User: The target is the HPt domain of the sensor protein EvgS from Escherichia coli O157:H7: DLQLMQEILMTFQHETHKDLPAAFHALEAGDNRTFHQCIHRIHGAANILNLQKLINISHQLEITPVSDDSKPEILQLLNSVKEHIAELDQEIAVFCQQNN

The starting binder is an antibody Fv: VH: QVQLVQSGAEVKKPGASVKVSCKAFGYTFTGYLIHWVRQAPGQGLEWVGWIKPKSGETNYAQKFQGRVTMTRDTSISTAYMELSRLRSDDTAVYYCARGQPYWPFGADLKYWGQGTMVTVSS VL: DIQMTQSPSSVSASVGDRVTIACRASQSVLGFLNWYQQRPGKAPQLLIYAADSLQSGVPSRFSGSGSGTDFTLTINSLQPEDFATYYCQQEFSSPITFGGGTKLEIK

Modelled complex:
Amino acid sequence: DLQLMQEILMTFQHETHKDLPAAFHALEAGDNRTFHQCIHRIHGAANILNLQKLINISHQLEITPVSDDSKPEILQLLNSVKEHIAELDQEIAVFCQQNN
Amino acid sequence: QVQLVQSGAEVKKPGASVKVSCKAFGYTFTGYLIHWVRQAPGQGLEWVGWIKPKSGETNYAQKFQGRVTMTRDTSISTAYMELSRLRSDDTAVYYCARGQPYWPFGADLKYWGQGTMVTVSS
Amino acid sequence: DIQMTQSPSSVSASVGDRVTIACRASQSVLGFLNWYQQRPGKAPQLLIYAADSLQSGVPSRFSGSGSGTDFTLTINSLQPEDFATYYCQQEFSSPITFGGGTKLEIK
């Protein structure tokens, strides 16, 4: 059902658009629990939609402990998540435009 | 407590340069980006650029590329913005503001300096 | 560069009113959208970060919503101290850009 798929994609967008900035802010605040909760939700959302690139990156983030030594790697991975979700936004916009 | 204290107002003639300072207190200076934002009288906010105090790396808005230089002195926790070849439309209040330590750009600017009025007139 | 367009450019309202301010990005900024309040003669103050998260100390009558390209700042039950200029600002990508501002004036 195209209507249902569009609703699922919009929900994914709204949730990931919220969770990703929240992950950056939690990392800055030293709130590692909130950080991992945000990443876990992004990973789960990516699994539901079978978004393999996003699954792989969010999994790597989930298994990387937060420390002063790991923060540069974590930030690079978060930026990669940001870029992939932005690319997905464009794909979703095209999909929704074509299928009303 | 986090505080950014800027140098005082400047009056300059067209063609001159101005260097504004921003001294940071209450946090580890090298851990956060410093952003510079200006506001002409009666106008909106305009981003000038940022500096990473640890490395000295900078990023400037295209409009200012070639005329702005951002530097810092980590020994006194101070950032600087120098703007050269001043024009009358550079008249503005110049703010420094603290960003986040890493990506994204830490531009959720919670802490602002008091602003430095730079007036460019003949 | 990502252009940020605010509307309206000004709004006149009474104490107690609900006011909404729109901000549109020229391309998706995901949820990397901040809102600032600036009172005359003062530096801007962060109100909302991450599109809908209230900065510490900001009254609950302020709220943000939206994601992607379309964002809204809402002020419920307007108070005298809320008459100021409001700016949206994206930090999705460099260069960092601000909206043109919305001046909220007392009717």

Where do they meet?

Expert: On a helical surface of the target. The light chain covers target His17, Lys18, Leu20, Pro21, Lys82, Ile85, Ala86 and Asp89. Heavy CDR-H3 reaches target Glu28 and Leu75, and both chains touch target Phe24 and His25. Numbering is sequential along each chain. All structures and outcomes here come from computed predictions, not from measurements.

User: What does the first step, light G31L, do?

Expert: Light Gly31, in CDR-L1, only grazes target His17 and Pro21. With leucine, computed binding goes down sharply. No reliable pose emerges, which suggests there is little room for a bulky side chain here.

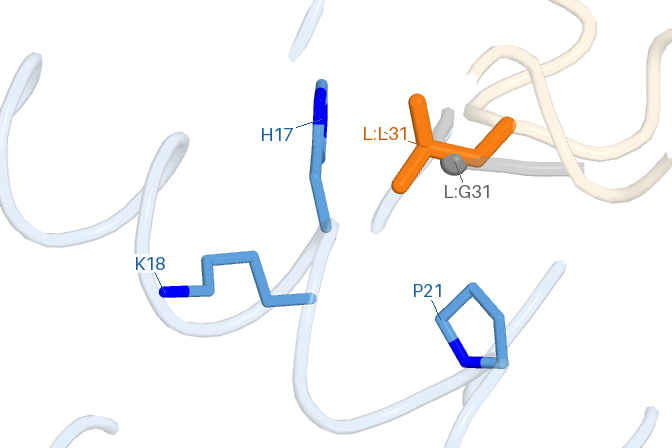
Light G31L near target His17, Lys18 and Pro21, with the old residue gray, the new one orange and target residues blue. These views use one predicted model apiece and draw its polar contacts as dashes; the description keeps to bonds found in a majority of the models.

User: What about heavy P104Y?

Expert: Heavy Pro104, in CDR-H3, rests against target Phe24. Computed binding stays about level, so proline remains. Tyrosine reaches target Phe24 and Leu75, while heavy Trp103 takes over the Leu75 contact from heavy Tyr102. Gains and losses across the interface may cancel.

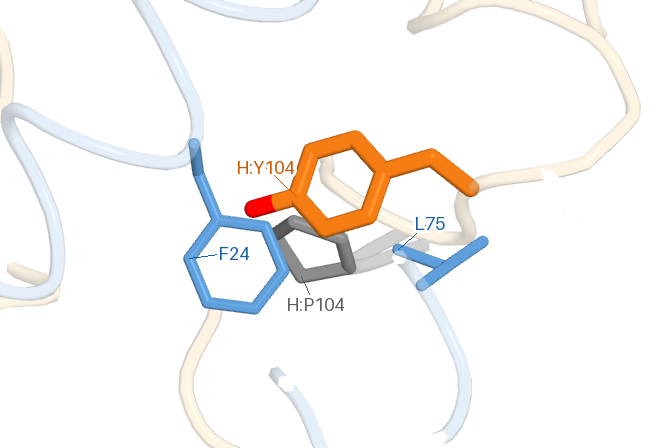
Heavy P104Y with target Phe24 and Leu75, the old binder laid onto the new pose.

User: And light G31N?

Expert: This puts a polar amide in place of the glycine beside target His17 and Pro21. Computed binding goes far down, with no dependable pose. Polarity apparently does not make a side chain fit.

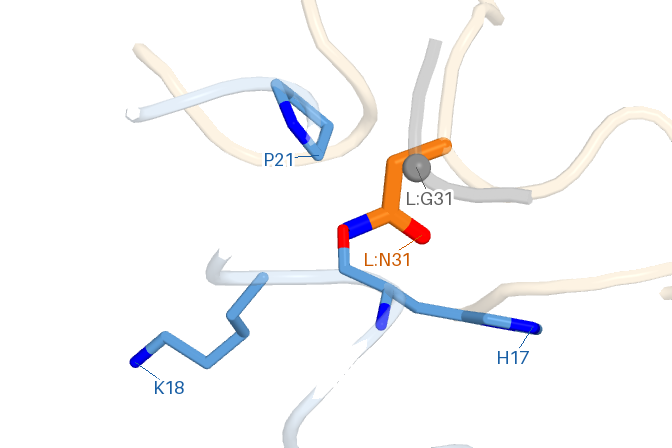
Light G31N near target His17, Lys18 and Pro21.

User: How does light F92L fare?

Expert: Light Phe92, in CDR-L3, lies against target Lys82 and Ala86, and its backbone hydrogen-bonds to that lysine. Computed binding probably goes down, so phenylalanine stays. Leucine still touches Lys82 but loses Ala86 and the hydrogen bond, perhaps because it fills less space than the ring.

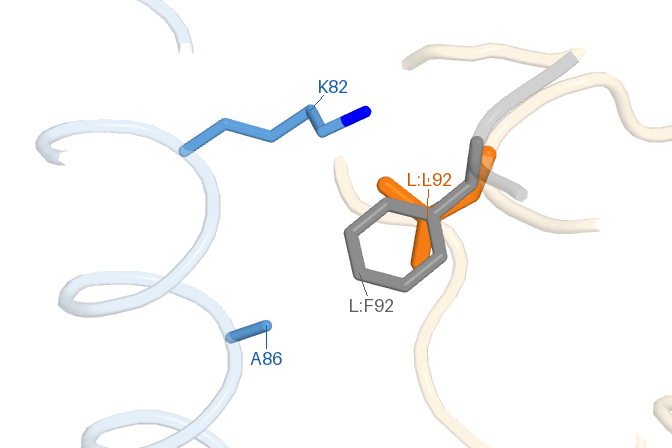
Light F92L with target Lys82 and Ala86.

User: What happens with heavy Y32A?

Expert: Heavy Tyr32, in CDR-H1, just brushes target Glu28. Here too, computed binding probably goes down. Alanine makes no lasting contact, and heavy Tyr102 shifts from target Leu75 to His25, so the original ring may help position CDR-H3.

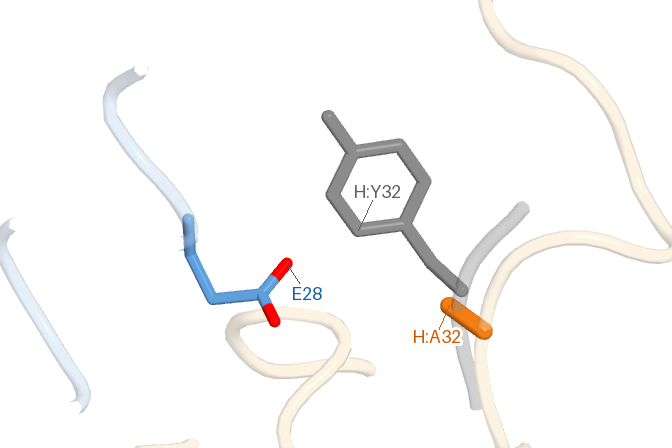
Heavy Y32A with target Glu28.

User: And light F32L?

Expert: Light Phe32, in CDR-L1, nestles among target Leu20, Pro21, Phe24 and Lys82. The mutation leaves computed binding roughly unchanged and is not kept. Leucine holds only Pro21 and Lys82, but new CDR-H3 hydrogen bonds to target His25 and the Phe24 backbone may compensate.

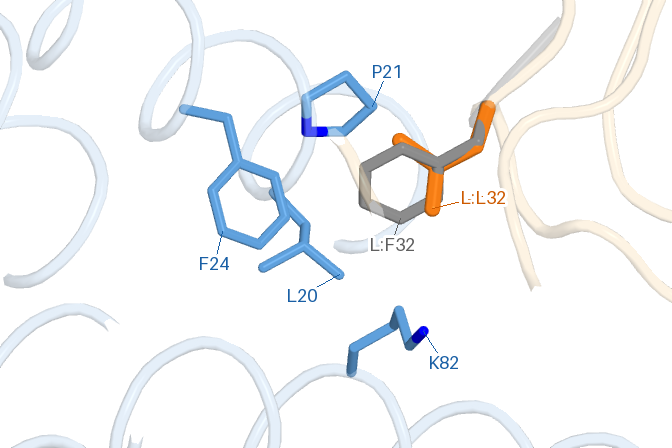
Light F32L with target Leu20, Pro21, Phe24 and Lys82.

User: What does heavy G31K do?

Expert: Heavy Gly31, in CDR-H1, has no stable contact with the target. Computed binding goes up greatly, and this design becomes the current lead. Lysine makes no stable contact either, so the contacts do not explain the gain. Longer-range attraction to acidic target residues or an altered loop shape is possible.

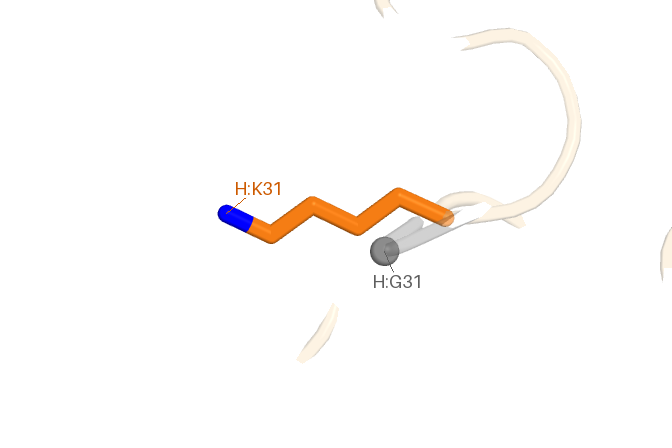
Heavy G31K, with no target residue close enough to draw.

User: What about light S94E on that lead?

Expert: Light Ser94, in CDR-L3, makes no persistent target contact. Computed binding holds about steady, and serine stays. Glutamate also finds no partner, which likely explains why its charge matters little.

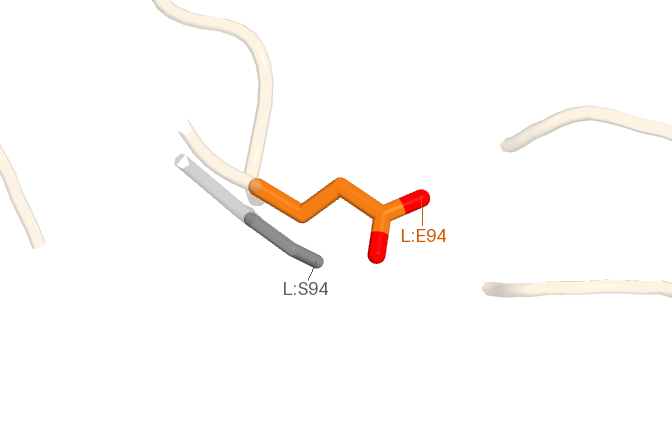
Light S94E, with no target residue close enough to draw.

User: And heavy Q100L?

Expert: Heavy Gln100, in CDR-H3, leans on target Glu28. Against the current lead, computed binding goes down. Leucine touches target His25 as well as Glu28, but a branched, greasy side chain may suit this polar patch poorly. More contact need not mean a better fit.

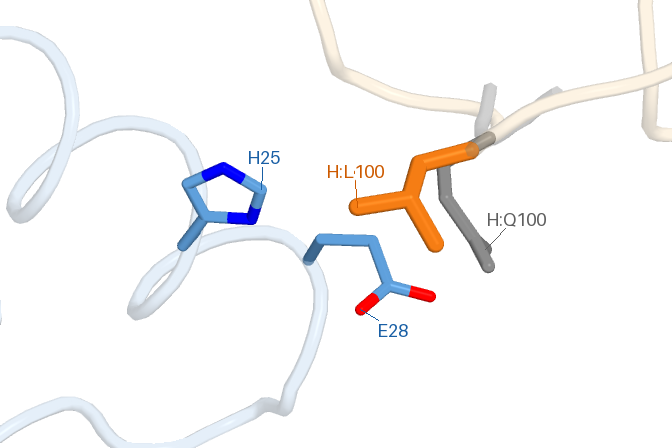
Heavy Q100L with target His25 and Glu28.

User: How does light G31D fare?

Expert: The glycine skimming target His17 and Pro21 becomes an acid. Computed binding goes down steeply, and the pose is uncertain. Aspartate could in principle pair with nearby target Lys18, but space or backbone shape seems to matter more.

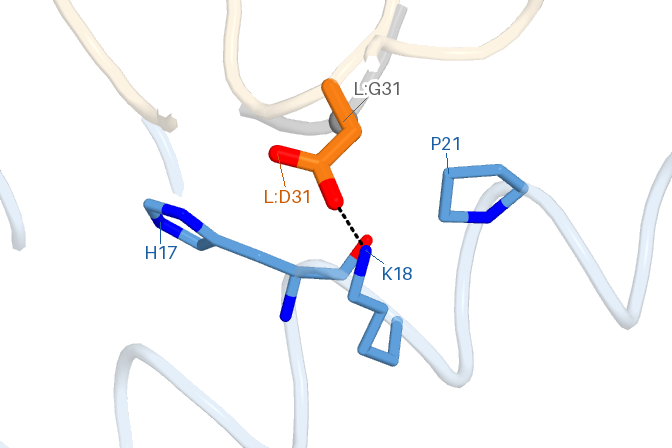
Light G31D near target His17, Lys18 and Pro21.

User: What does light G31N do with heavy Lys31 present?

Expert: The light-chain glycine still sits at the edge of target His17 and Pro21. Once more, computed binding goes far down without a trustworthy pose. The heavy-chain mutation apparently does nothing to ease this constraint.

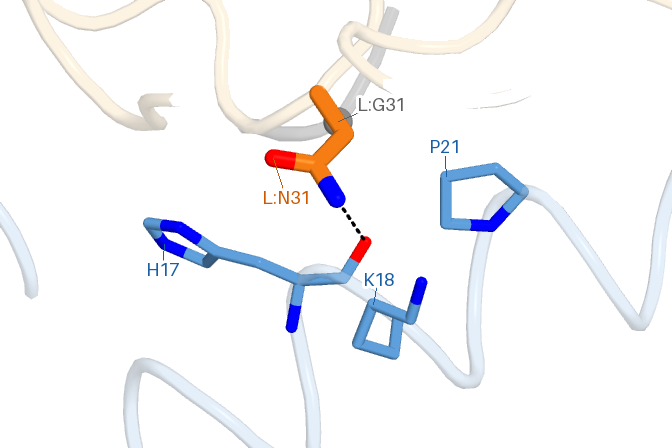
Light G31N beside target His17, Lys18 and Pro21.

User: What about light V29I?

Expert: Light Val29, in CDR-L1, has no regular target contact. With isoleucine, computed binding goes up, and the mutation joins heavy G31K in the current lead. Isoleucine does not engage the target either, but light Gly31 gains a backbone-to-backbone hydrogen bond with target His17. The extra methylene may adjust the loop from within.

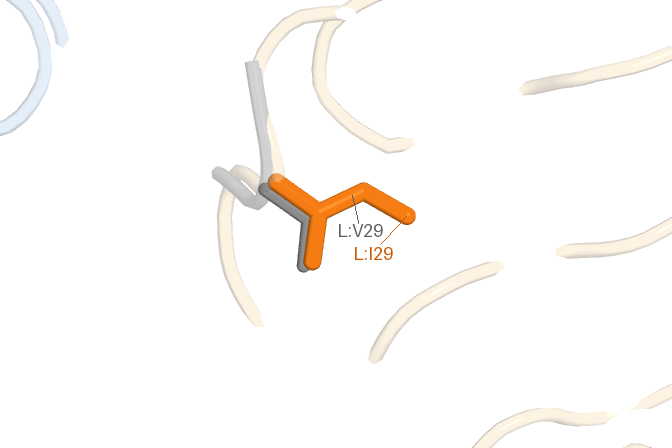
Light V29I, with no target residue close enough to draw.

User: And heavy P101T?

Expert: Heavy Pro101, in CDR-H3, sits against target Glu28. This step leaves computed binding about the same, so proline stays. Threonine keeps that contact and adds target His25, while heavy Asp108 stops packing against that histidine, plausibly an even trade.

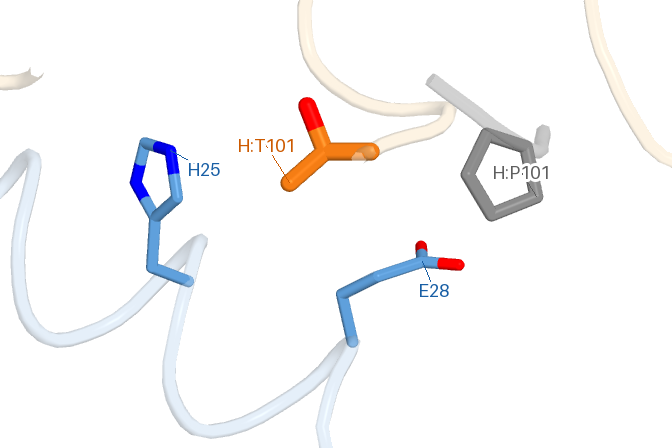
Heavy P101T with target His25 and Glu28, the old binder laid onto the new pose.

User: What happens with light F92S?

Expert: This removes the ring lying on target Lys82 and Ala86. Computed binding goes down by a wide margin. Serine keeps the backbone hydrogen bond to Lys82 and adds another through its side chain, but loses the packing on both residues. Light Leu30 also loses target Lys82. Taken with the leucine result, this suggests that nonpolar bulk matters more here than an extra hydrogen bond.

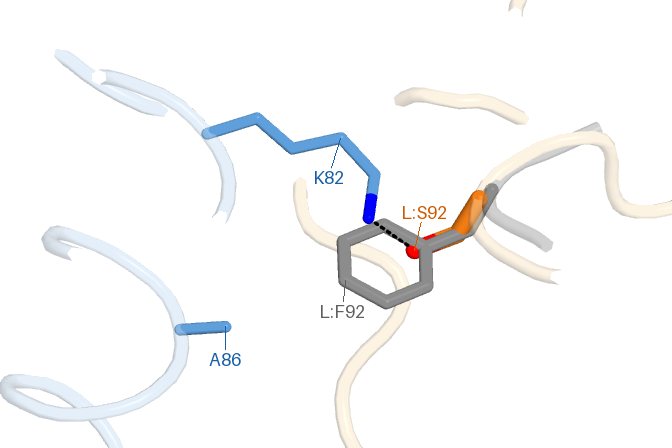
Light F92S with target Lys82 and Ala86.

User: How does heavy Q100G fare?

Expert: In the current lead, heavy Gln100 only brushes target His25 and Glu28. Computed binding goes up, and the mutation is kept. Glycine merely grazes Glu28, but heavy Tyr102 now packs against that glutamate and hydrogen-bonds to target Lys71, although light Gly31 loses its bond to target His17. Since leucine does worse here, less bulk or more backbone freedom may let CDR-H3 settle better.

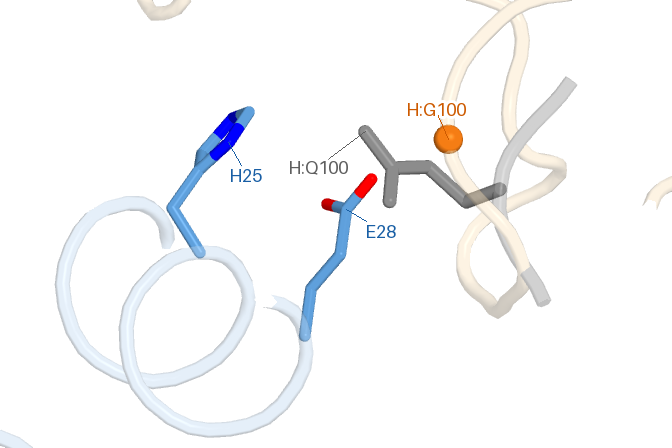
Heavy Q100G with target His25 and Glu28.

User: Which design is best overall?

Expert: The one carrying heavy G31K, heavy Q100G and light V29I. Its computed binding is far above the start's, and its interface is confidently predicted. Its sequence is: VH: QVQLVQSGAEVKKPGASVKVSCKAFGYTFTKYLIHWVRQAPGQGLEWVGWIKPKSGETNYAQKFQGRVTMTRDTSISTAYMELSRLRSDDTAVYYCARGGPYWPFGADLKYWGQGTMVTVSS VL: DIQMTQSPSSVSASVGDRVTIACRASQSILGFLNWYQQRPGKAPQLLIYAADSLQSGVPSRFSGSGSGTDFTLTINSLQPEDFATYYCQQEFSSPITFGGGTKLEIK

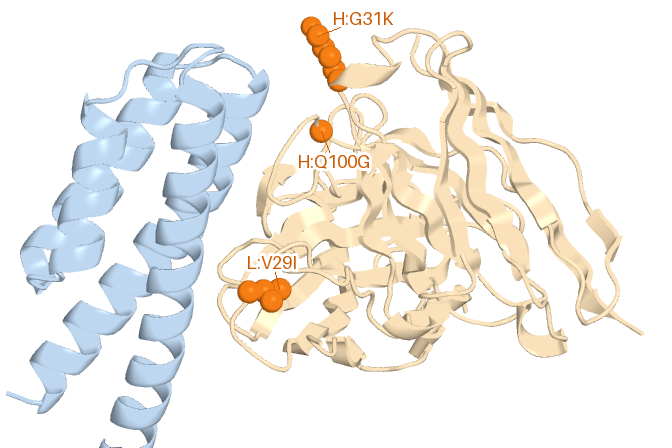
The whole final complex, with the target pale blue, the binder pale orange and side chains that differ from the start as orange spheres.

User: What does this target want from a binder?

Expert: The predictions favor a nonpolar light-chain core. Light Leu30 covers target His17, Lys82, Ile85 and Ala86, and light Phe92 supplies a ring over target Lys82 and Ala86. Light Phe32 meets the patch around target Pro21, where leucine is tolerated. Around this core, light Asp52 forms a salt bridge with target Lys18, light Ser28 hydrogen-bonds to target Asp89, light Ser67 and Gly68 bond to target His17, and light Tyr49 rests on target His25.

The favored CDR-H3 presents aromatic rings, heavy Tyr102 to target Glu28, Lys71 and Leu75, and heavy Trp103 to target Phe24. Heavy Gly100, heavy Lys31 and light Ile29 raise predicted binding with little or no direct contact. Heavy Asp108 lies near target Glu28, a possible repulsion that no step tests.

The predictions argue against leucine at heavy 100 and probably against trimming heavy Tyr32. Most strongly, they disfavor a small polar residue at light 92 and every tested replacement of light Gly31.